# Reshaping a nanobody against a Verrucomicrobiota magnesium transporter

A tyrosine dominates the binding site on this magnesium transporter from Verrucomicrobiota. It projects from a surface made largely of strands, and two loops of a 120-residue nanobody gather around it. All structures here are computed models, and all binding outcomes are predictions drawn from them rather than measurements.

Target sequence: MPSLDHPEDRPHPFVYFIKIRNHSNERVCIQGRKWLVHEDATDDVIVVEGDGVVGQTPNLGPGEEFSYNSYHVTRGSGHAEGAFFGLTENGRRIVVRIPRFIMKLPEWA

Starting nanobody: QVQLQESGGGLVQAGGSLRLSCAASGSSVSSYDMGWYRQAPGKEREFVAGITIVGLTNYADSVKGRFTISRDNDTVYLQMNSLKPEDTAVYYCAAERPRGYGGFSDMDYWGQGTQVTVSS

Computed backbone of the complex, before any changes:
């Protein structure tokens, strides 16, 4: 009996764009990140973590920003949430949470 | 397993251009997140440019607008325009195995490097 492949059953690269802006009055260095990628179809959570952000450790003074794009491969629609980790110039650890975003398979075009 | 070999380095005057190539053997470059890094004497290796398996590109701020990363099946390129003495370094090609995300955090394979020297 043939099986029918659904778009949500195939790996899909979801592209995203992130802007990190320092709204504090301290200089901060972003040193790493952690993402939780949730897949609707499987209830799985994929953990992505590592040093740096696209190979860099941005050092941001007050009001400065860093932007980048990247991707997550998922098996269909889901959502992602994450955080960046860093240090202030005085050595205090910080966590900057990223608002969750939805990854939805495109409607047919 | 992939082996990487850079070429195209050399001596160039400030304002000039060079095109670096990174030939891959053992696997297609399109199966990896590929990057160019550089290291000047006495400095740590730093990210220059990257291209992901899905074609997204990222550049260090110091090279944006001057350098362009691209690729074909077996080769990754770095077009370097408007070169400055500060760009003098050994340039390395690197590849990161696909993990379902593009991070350039843990490059798995490295070339031997090619020297770029920019004179004023």

Numbering is sequential along each chain, not by an antibody scheme, and mutated residues always belong to the binder. The tyrosine, target Y71, meets binder D33 in CDR1 and T52, I53, V54 and L56 in CDR2. CDR3 binds largely through its glycine backbone, while framework F47 rests on target G55 and Q56. Each candidate derives from the working design, the best so far.

(1) L56G removes a CDR2 side chain covering target V15, N69, S70 and Y71. It comes with Y59V, which alters a residue grazing target Q56, and F104Y, against target V54. The predicted effect on binding is neutral, so the working design stays. G56 only brushes target N69, but binder V54 reaches target V15 and new backbone hydrogen bonds form, perhaps compensating.

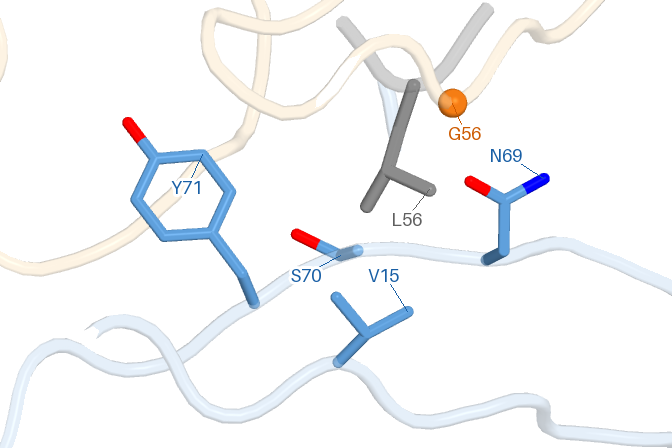
L56G beside target V15, N69, S70 and Y71, with the old side chain gray, the new orange and target residues blue. These views use one predicted model apiece and draw its polar contacts as dashes; the text counts only contacts that most of the models share.

(2) Y101A and S105W replace a CDR3 tyrosine lying on target V48 and a serine hydrogen-bonded to target R33 and D51. The candidate is predicted to perform far worse than the working design. W105 settles on target D51, V54 and G55, but the pose shifts and binder G103 loses its backbone bond to target G55. Neither mutation can be blamed alone.

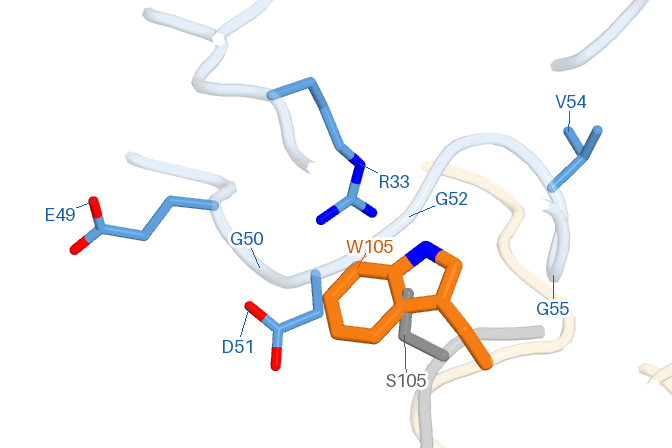
S105W beside target R33, D51, V54 and G55.

(3) L56I alters the leucine spanning target V15 and Y71, G102L a glycine bonded to target S70, and F104P the ring on target V54. Predicted affinity worsens sharply. No reliable pose emerges, so contacts offer no explanation, though leucine and proline may restrict the CDR3 backbone.

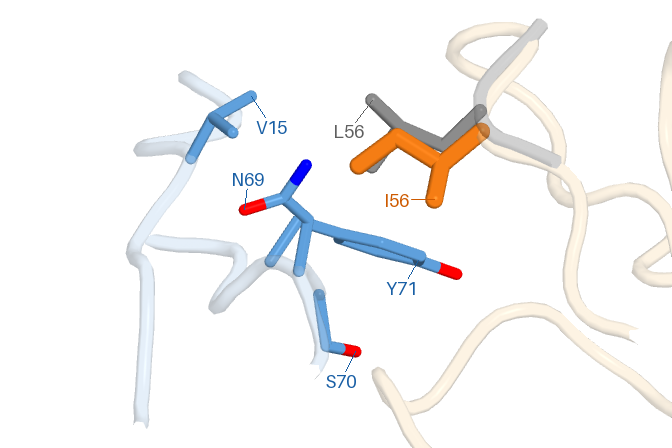
L56I beside target V15, N69, S70 and Y71.

(4) D33N neutralizes the aspartate hydrogen-bonded to target Y71, and G100T enlarges a glycine bonded to the backbone of target V73. In the model, the pair reduces affinity. T100 keeps its bond and adds packing, whereas N33 scarcely reaches target Y71, making that loss the likelier cause.

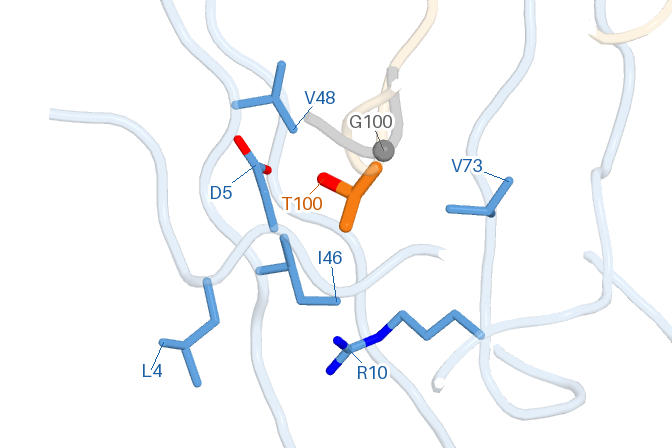
G100T beside target R10, I46, V48 and V73.

(5) T52N changes a residue against target Y71, T57P one grazing target N69, and S105W the serine bonded to target R33 and D51. Engagement is predicted to be enhanced, and all three are carried forward. N52 and the P57 backbone hydrogen-bond to target N69, while W105 lies on target R33. Since S105W also appears in candidate 2, the gain may come from firmer CDR2 anchoring, though no mutation is isolated.

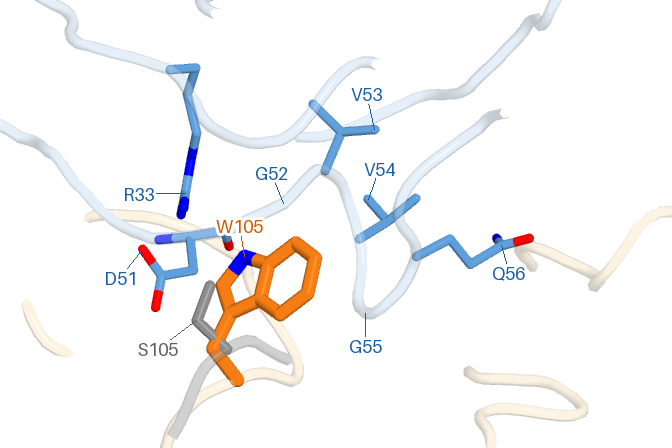
S105W beside target R33 and the stretch from D51 to Q56.

(6) N58H replaces a CDR2 asparagine that touches target V54 and bonds to the backbone of target N69. Much weaker binding is expected. Histidine keeps both contacts, but binder P57 loses its bond to target N69 and binder F104 leaves target V54, suggesting that the ring crowds its neighbors.

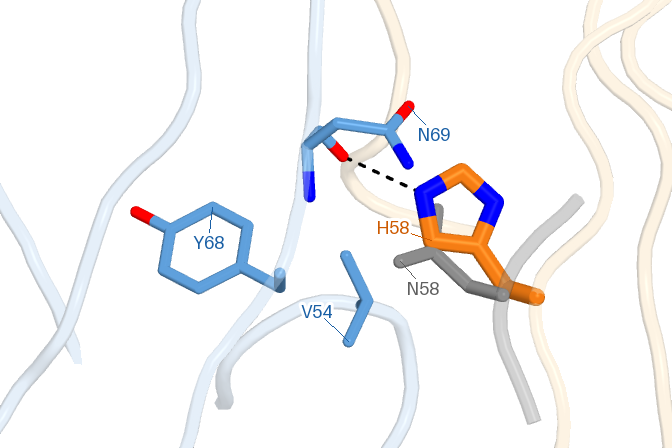
N58H beside target V54, Y68 and N69.

(7) G100H and G102K add side chains to glycines bonded, respectively, to target V73 and to target S70 and Y71. The predicted effect is a reduction in binding. H100 meets target R10 and V73, but the pose moves and those backbone bonds vanish, probably because the bulkier loop cannot lie as close.

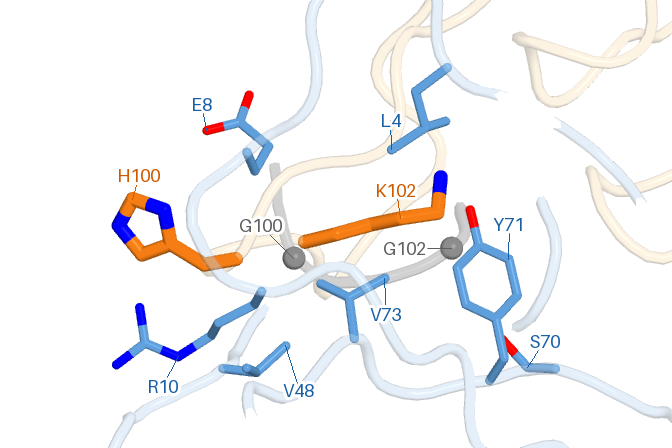
G100H and G102K beside target R10, S70, Y71 and V73.

(8) N52Y enlarges the residue contacting target N69 and Y71, while Y101V shrinks the one on target V48. The modelled candidate performs worse than the working design. Both gain contacts, V101 reaching target W35 and H72, yet binder P57 releases target N69 and binder W105 leaves target R33. These losses may outweigh the gains.

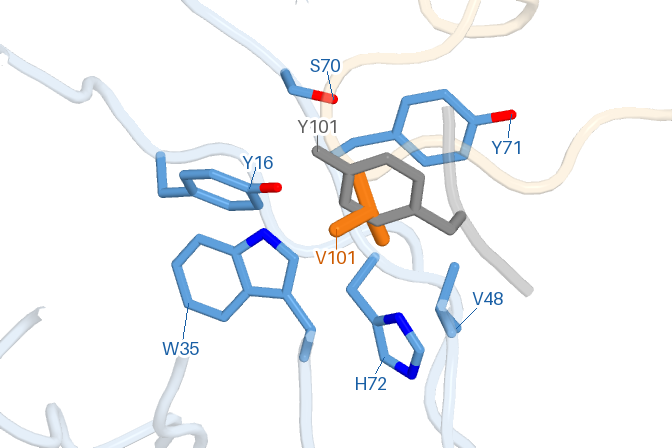
Y101V beside target W35, V48 and H72, with the old binder laid onto the new pose.

(9) D33I, L56T and Y101D alter the partners of target Y71, of V15 and N69, and of V48, respectively. Computed affinity falls steeply. The complex has no dependable pose to interpret, although losing a hydrogen-bonding group and placing charge beside a valine are both plausible costs.

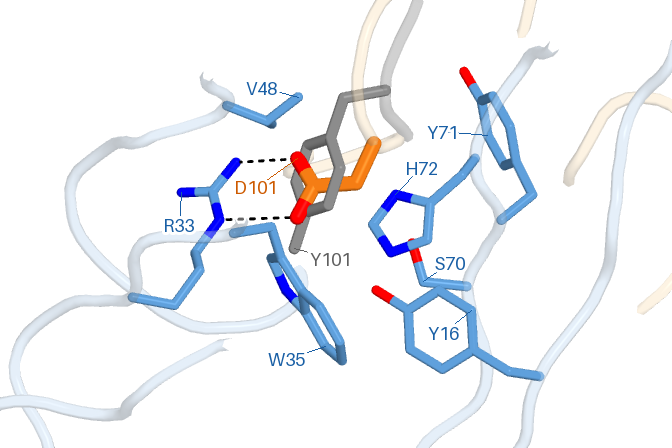
Y101D beside target Y16, R33, W35 and V48.

(10) I53D and L56K put charges where CDR2 rests on target Y71, V15 and N69, and G102N changes the glycine bonded to target S70 and Y71. The combination is predicted to reduce affinity greatly. The binder cannot be placed with confidence; the cost of burying charges is one possible reason.

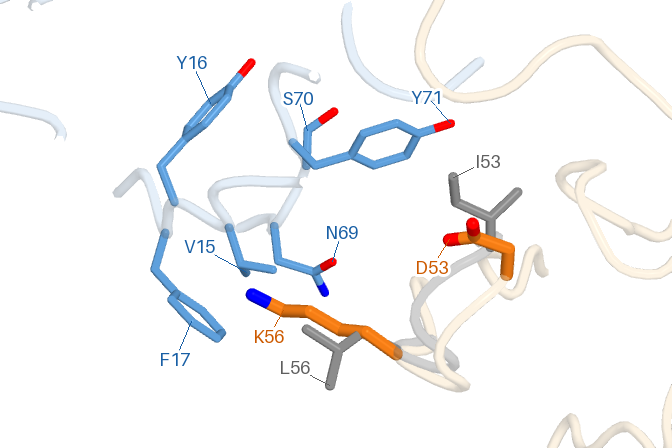
L56K and I53D, laid onto the earlier pose, beside target V15, F17, N69 and Y71.

(11) S30R changes a CDR1 serine with no persistent target contact. Modelled engagement is enhanced, and the mutation joins the working design. Arginine makes no lasting contact either. Elsewhere, binder W105 trades target R33 for target T57, and binder G102 loses its bond to target Y71. The contacts do not explain the gain.

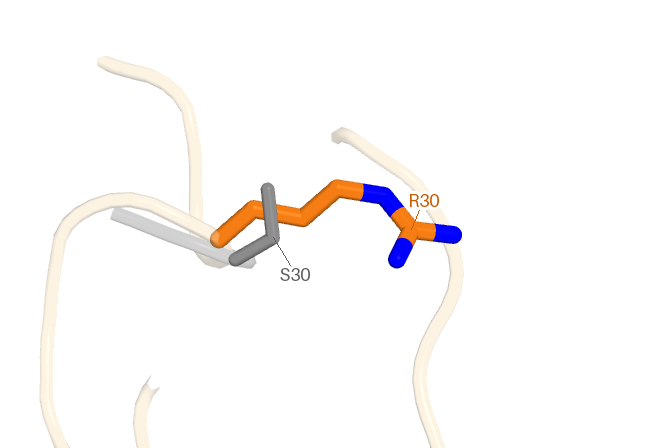
S30R, with no target residue near enough to draw.

(12) L56A shortens the leucine on target V15 and N69. The candidate is expected to bind far more weakly. Alanine only skims target N69, and CDR3 loses contacts with target D51, G52 and G55. Lost hydrophobic packing may contribute, but glycine is tolerated amid the other mutations of candidate 1, so the need for leucine appears to depend on context.

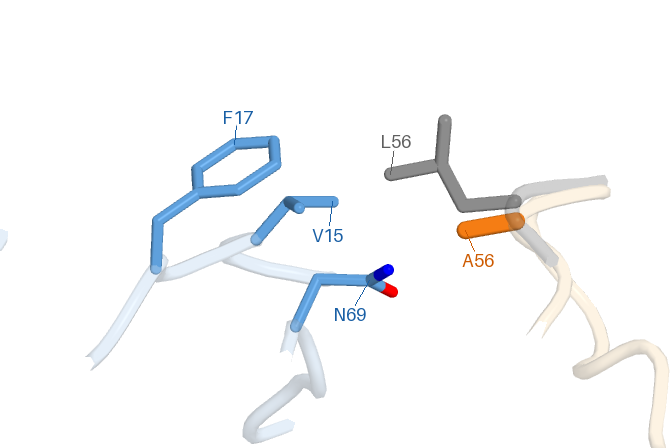
L56A beside target V15, F17 and N69.

(13) Y59S and Y101A remove rings that graze target Q56 and rest on target V48, respectively. The predicted effect is an improvement, and both are kept. S59 remains peripheral, while A101 nestles against target W35 and V48, its backbone bonding to target R33, S70 and Y71. Binder G102 and G103 gain backbone bonds to target V54. Alanine plausibly lets CDR3 lie closer, though it does not gain these bonds in candidate 2, and Y59S may contribute.

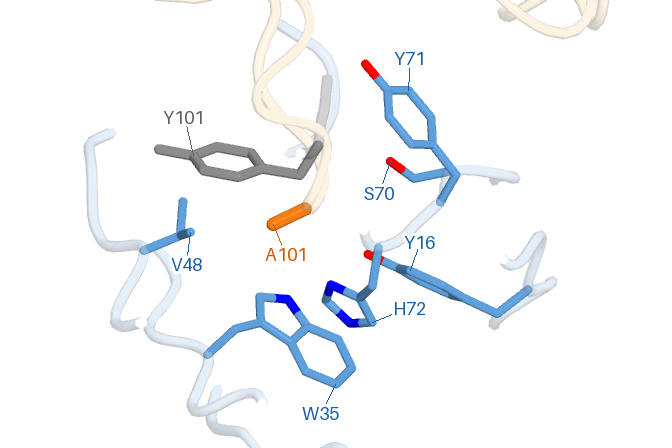
Y101A beside target W35, V48, S70 and Y71, with the old binder laid onto the new pose.

(14) S59R, near target Q56, accompanies A101V, against target W35 and V48, and G103S, at a glycine bonded to target V54 and G55. The candidate is predicted to perform worse. V101 retains only target V48, and the backbone bonds to target V54 disappear, as though added bulk lifts the loop.

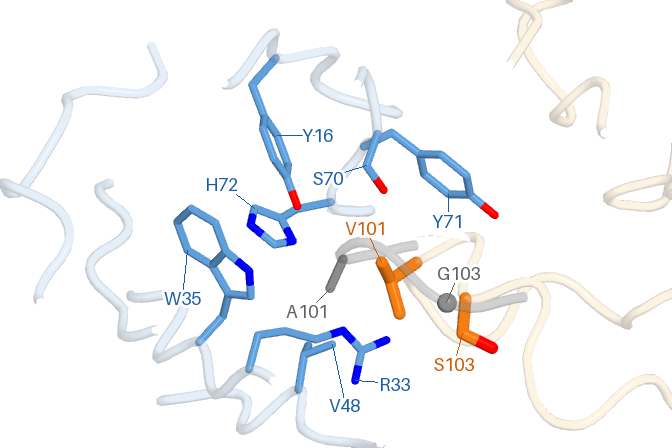
A101V and G103S beside target R33, W35, V48 and Y71.

(15) R99L changes an arginine skimming target V48 and Y71, G102Y the glycine bonded to target V54 and S70, and W105D the ring covering target D51, G52 and G55 to T57. Predicted affinity drops severely. The pose shifts, Y102 moves onto target I46 and R75, and D105 finds no stable partner. Crowding at 102 and repulsion from target D51 may both contribute.

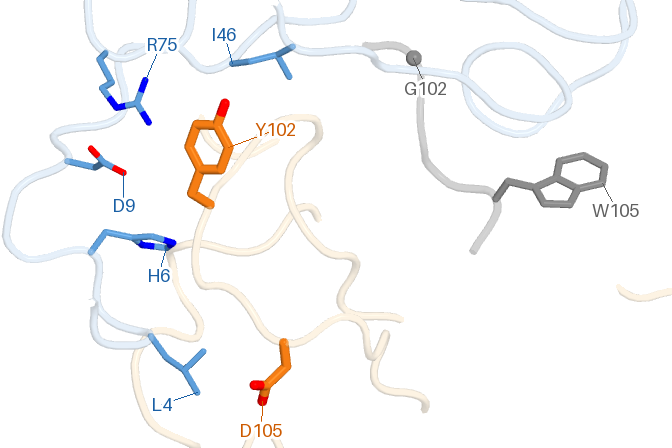
G102Y and W105D with target I46 and R75, the old binder laid onto the new pose.

(16) S59G, near target Q56, comes with G102N and G103I, at glycines that together bond to target V54, G55 and S70. Engagement is expected to be greatly impaired. N102 bonds to target N69 and S70 and I103 meets target R33, but binder A101 loses target R33 and W35. The new side chains seem to displace the loop.

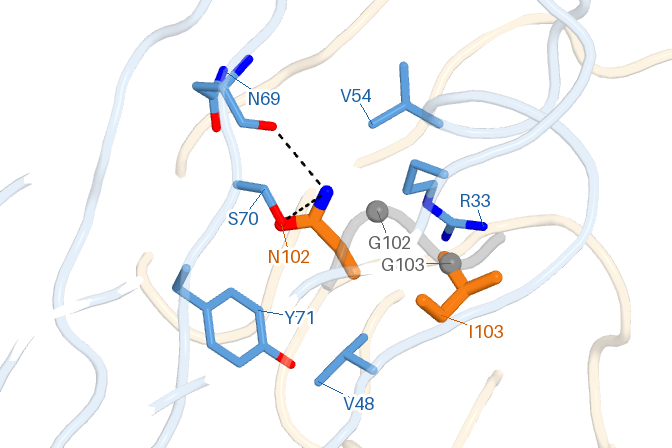
G102N and G103I beside target R33, V54, N69 and S70, with the old binder laid onto the new pose.

(17) L56F enlarges the residue on target V15 and N69, and G102D replaces the glycine bonded to target V54 and S70. Much weaker binding is predicted. D102 forms a salt bridge with target R33 and hydrogen bonds to target Y16, W35 and Y68, yet binder N52, P57 and N58 all lose bonds to target N69. The new network apparently cannot repay the loosening of CDR2.

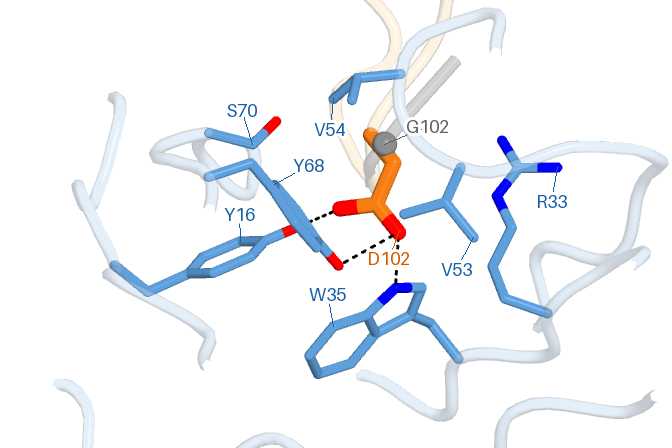
G102D beside target Y16, R33, W35 and Y68.

(18) D33S shortens the aspartate that both bonds to and presses against target Y71. The computed effect on binding is a large reduction. Serine keeps a hydrogen bond but loses the packing, suggesting that aspartate's reach or charge matters, consistent with candidate 4.

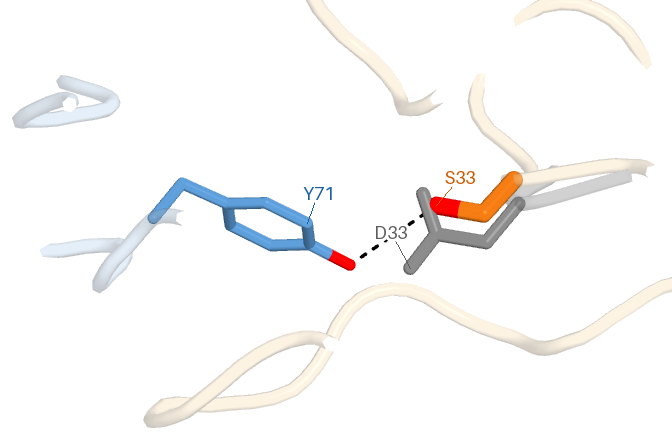
D33S beside target Y71.

(19) R99I alters the arginine near target V48 and Y71, A101W the alanine on target W35 and V48, and W105H the ring over target D51 and the following loop. The candidate performs worse in the prediction. W101 keeps its backbone bonds and reaches target Y16, V37, A80, F101 and M103, while H105 holds only target D51. Lost loop coverage or strain around W101 may offset the extra burial.

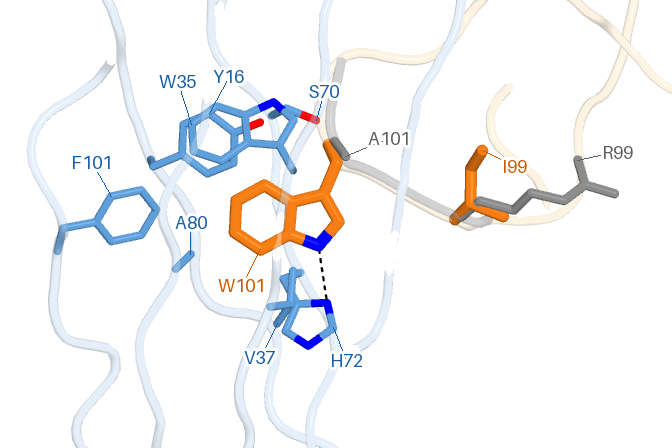
A101W and R99I beside target Y16, W35, V37, H72 and F101.

The best design is candidate 13, which carries S30R, T52N, T57P, Y59S, Y101A and S105W. It is predicted to bind far better than the starting nanobody, through a confidently modelled interface.

Final sequence: QVQLQESGGGLVQAGGSLRLSCAASGSSVRSYDMGWYRQAPGKEREFVAGINIVGLPNSADSVKGRFTISRDNDTVYLQMNSLKPEDTAVYYCAAERPRGAGGFWDMDYWGQGTQVTVSS

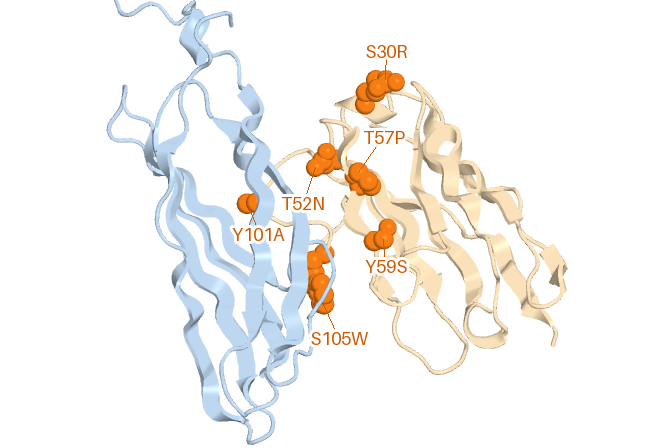
The final complex, with the target pale blue, the binder pale orange and side chains that differ from the start as orange spheres.

The predictions favor a binder that holds target Y71 and N69 together. Around the tyrosine, this means aspartate at binder position 33 and hydrophobic I53. At target N69, it means hydrogen bonds from binder N52, N58 and the P57 backbone, with binder L56 covering the adjacent target V15.

In CDR3, they favor a small residue at 101 among glycines at 100, 102 and 103, leaving the backbone free to bond to target R33, V54, G55, S70 and Y71. Aromatic side chains at binder 104 and 105 cover the target loop, and arginine at 30 helps for no evident structural reason. The predictions argue against bulk or charge at the glycines, a ring at 58, serine at 33 or alanine at 56, and against any new contact gained at the expense of the hydrogen bonds to target N69.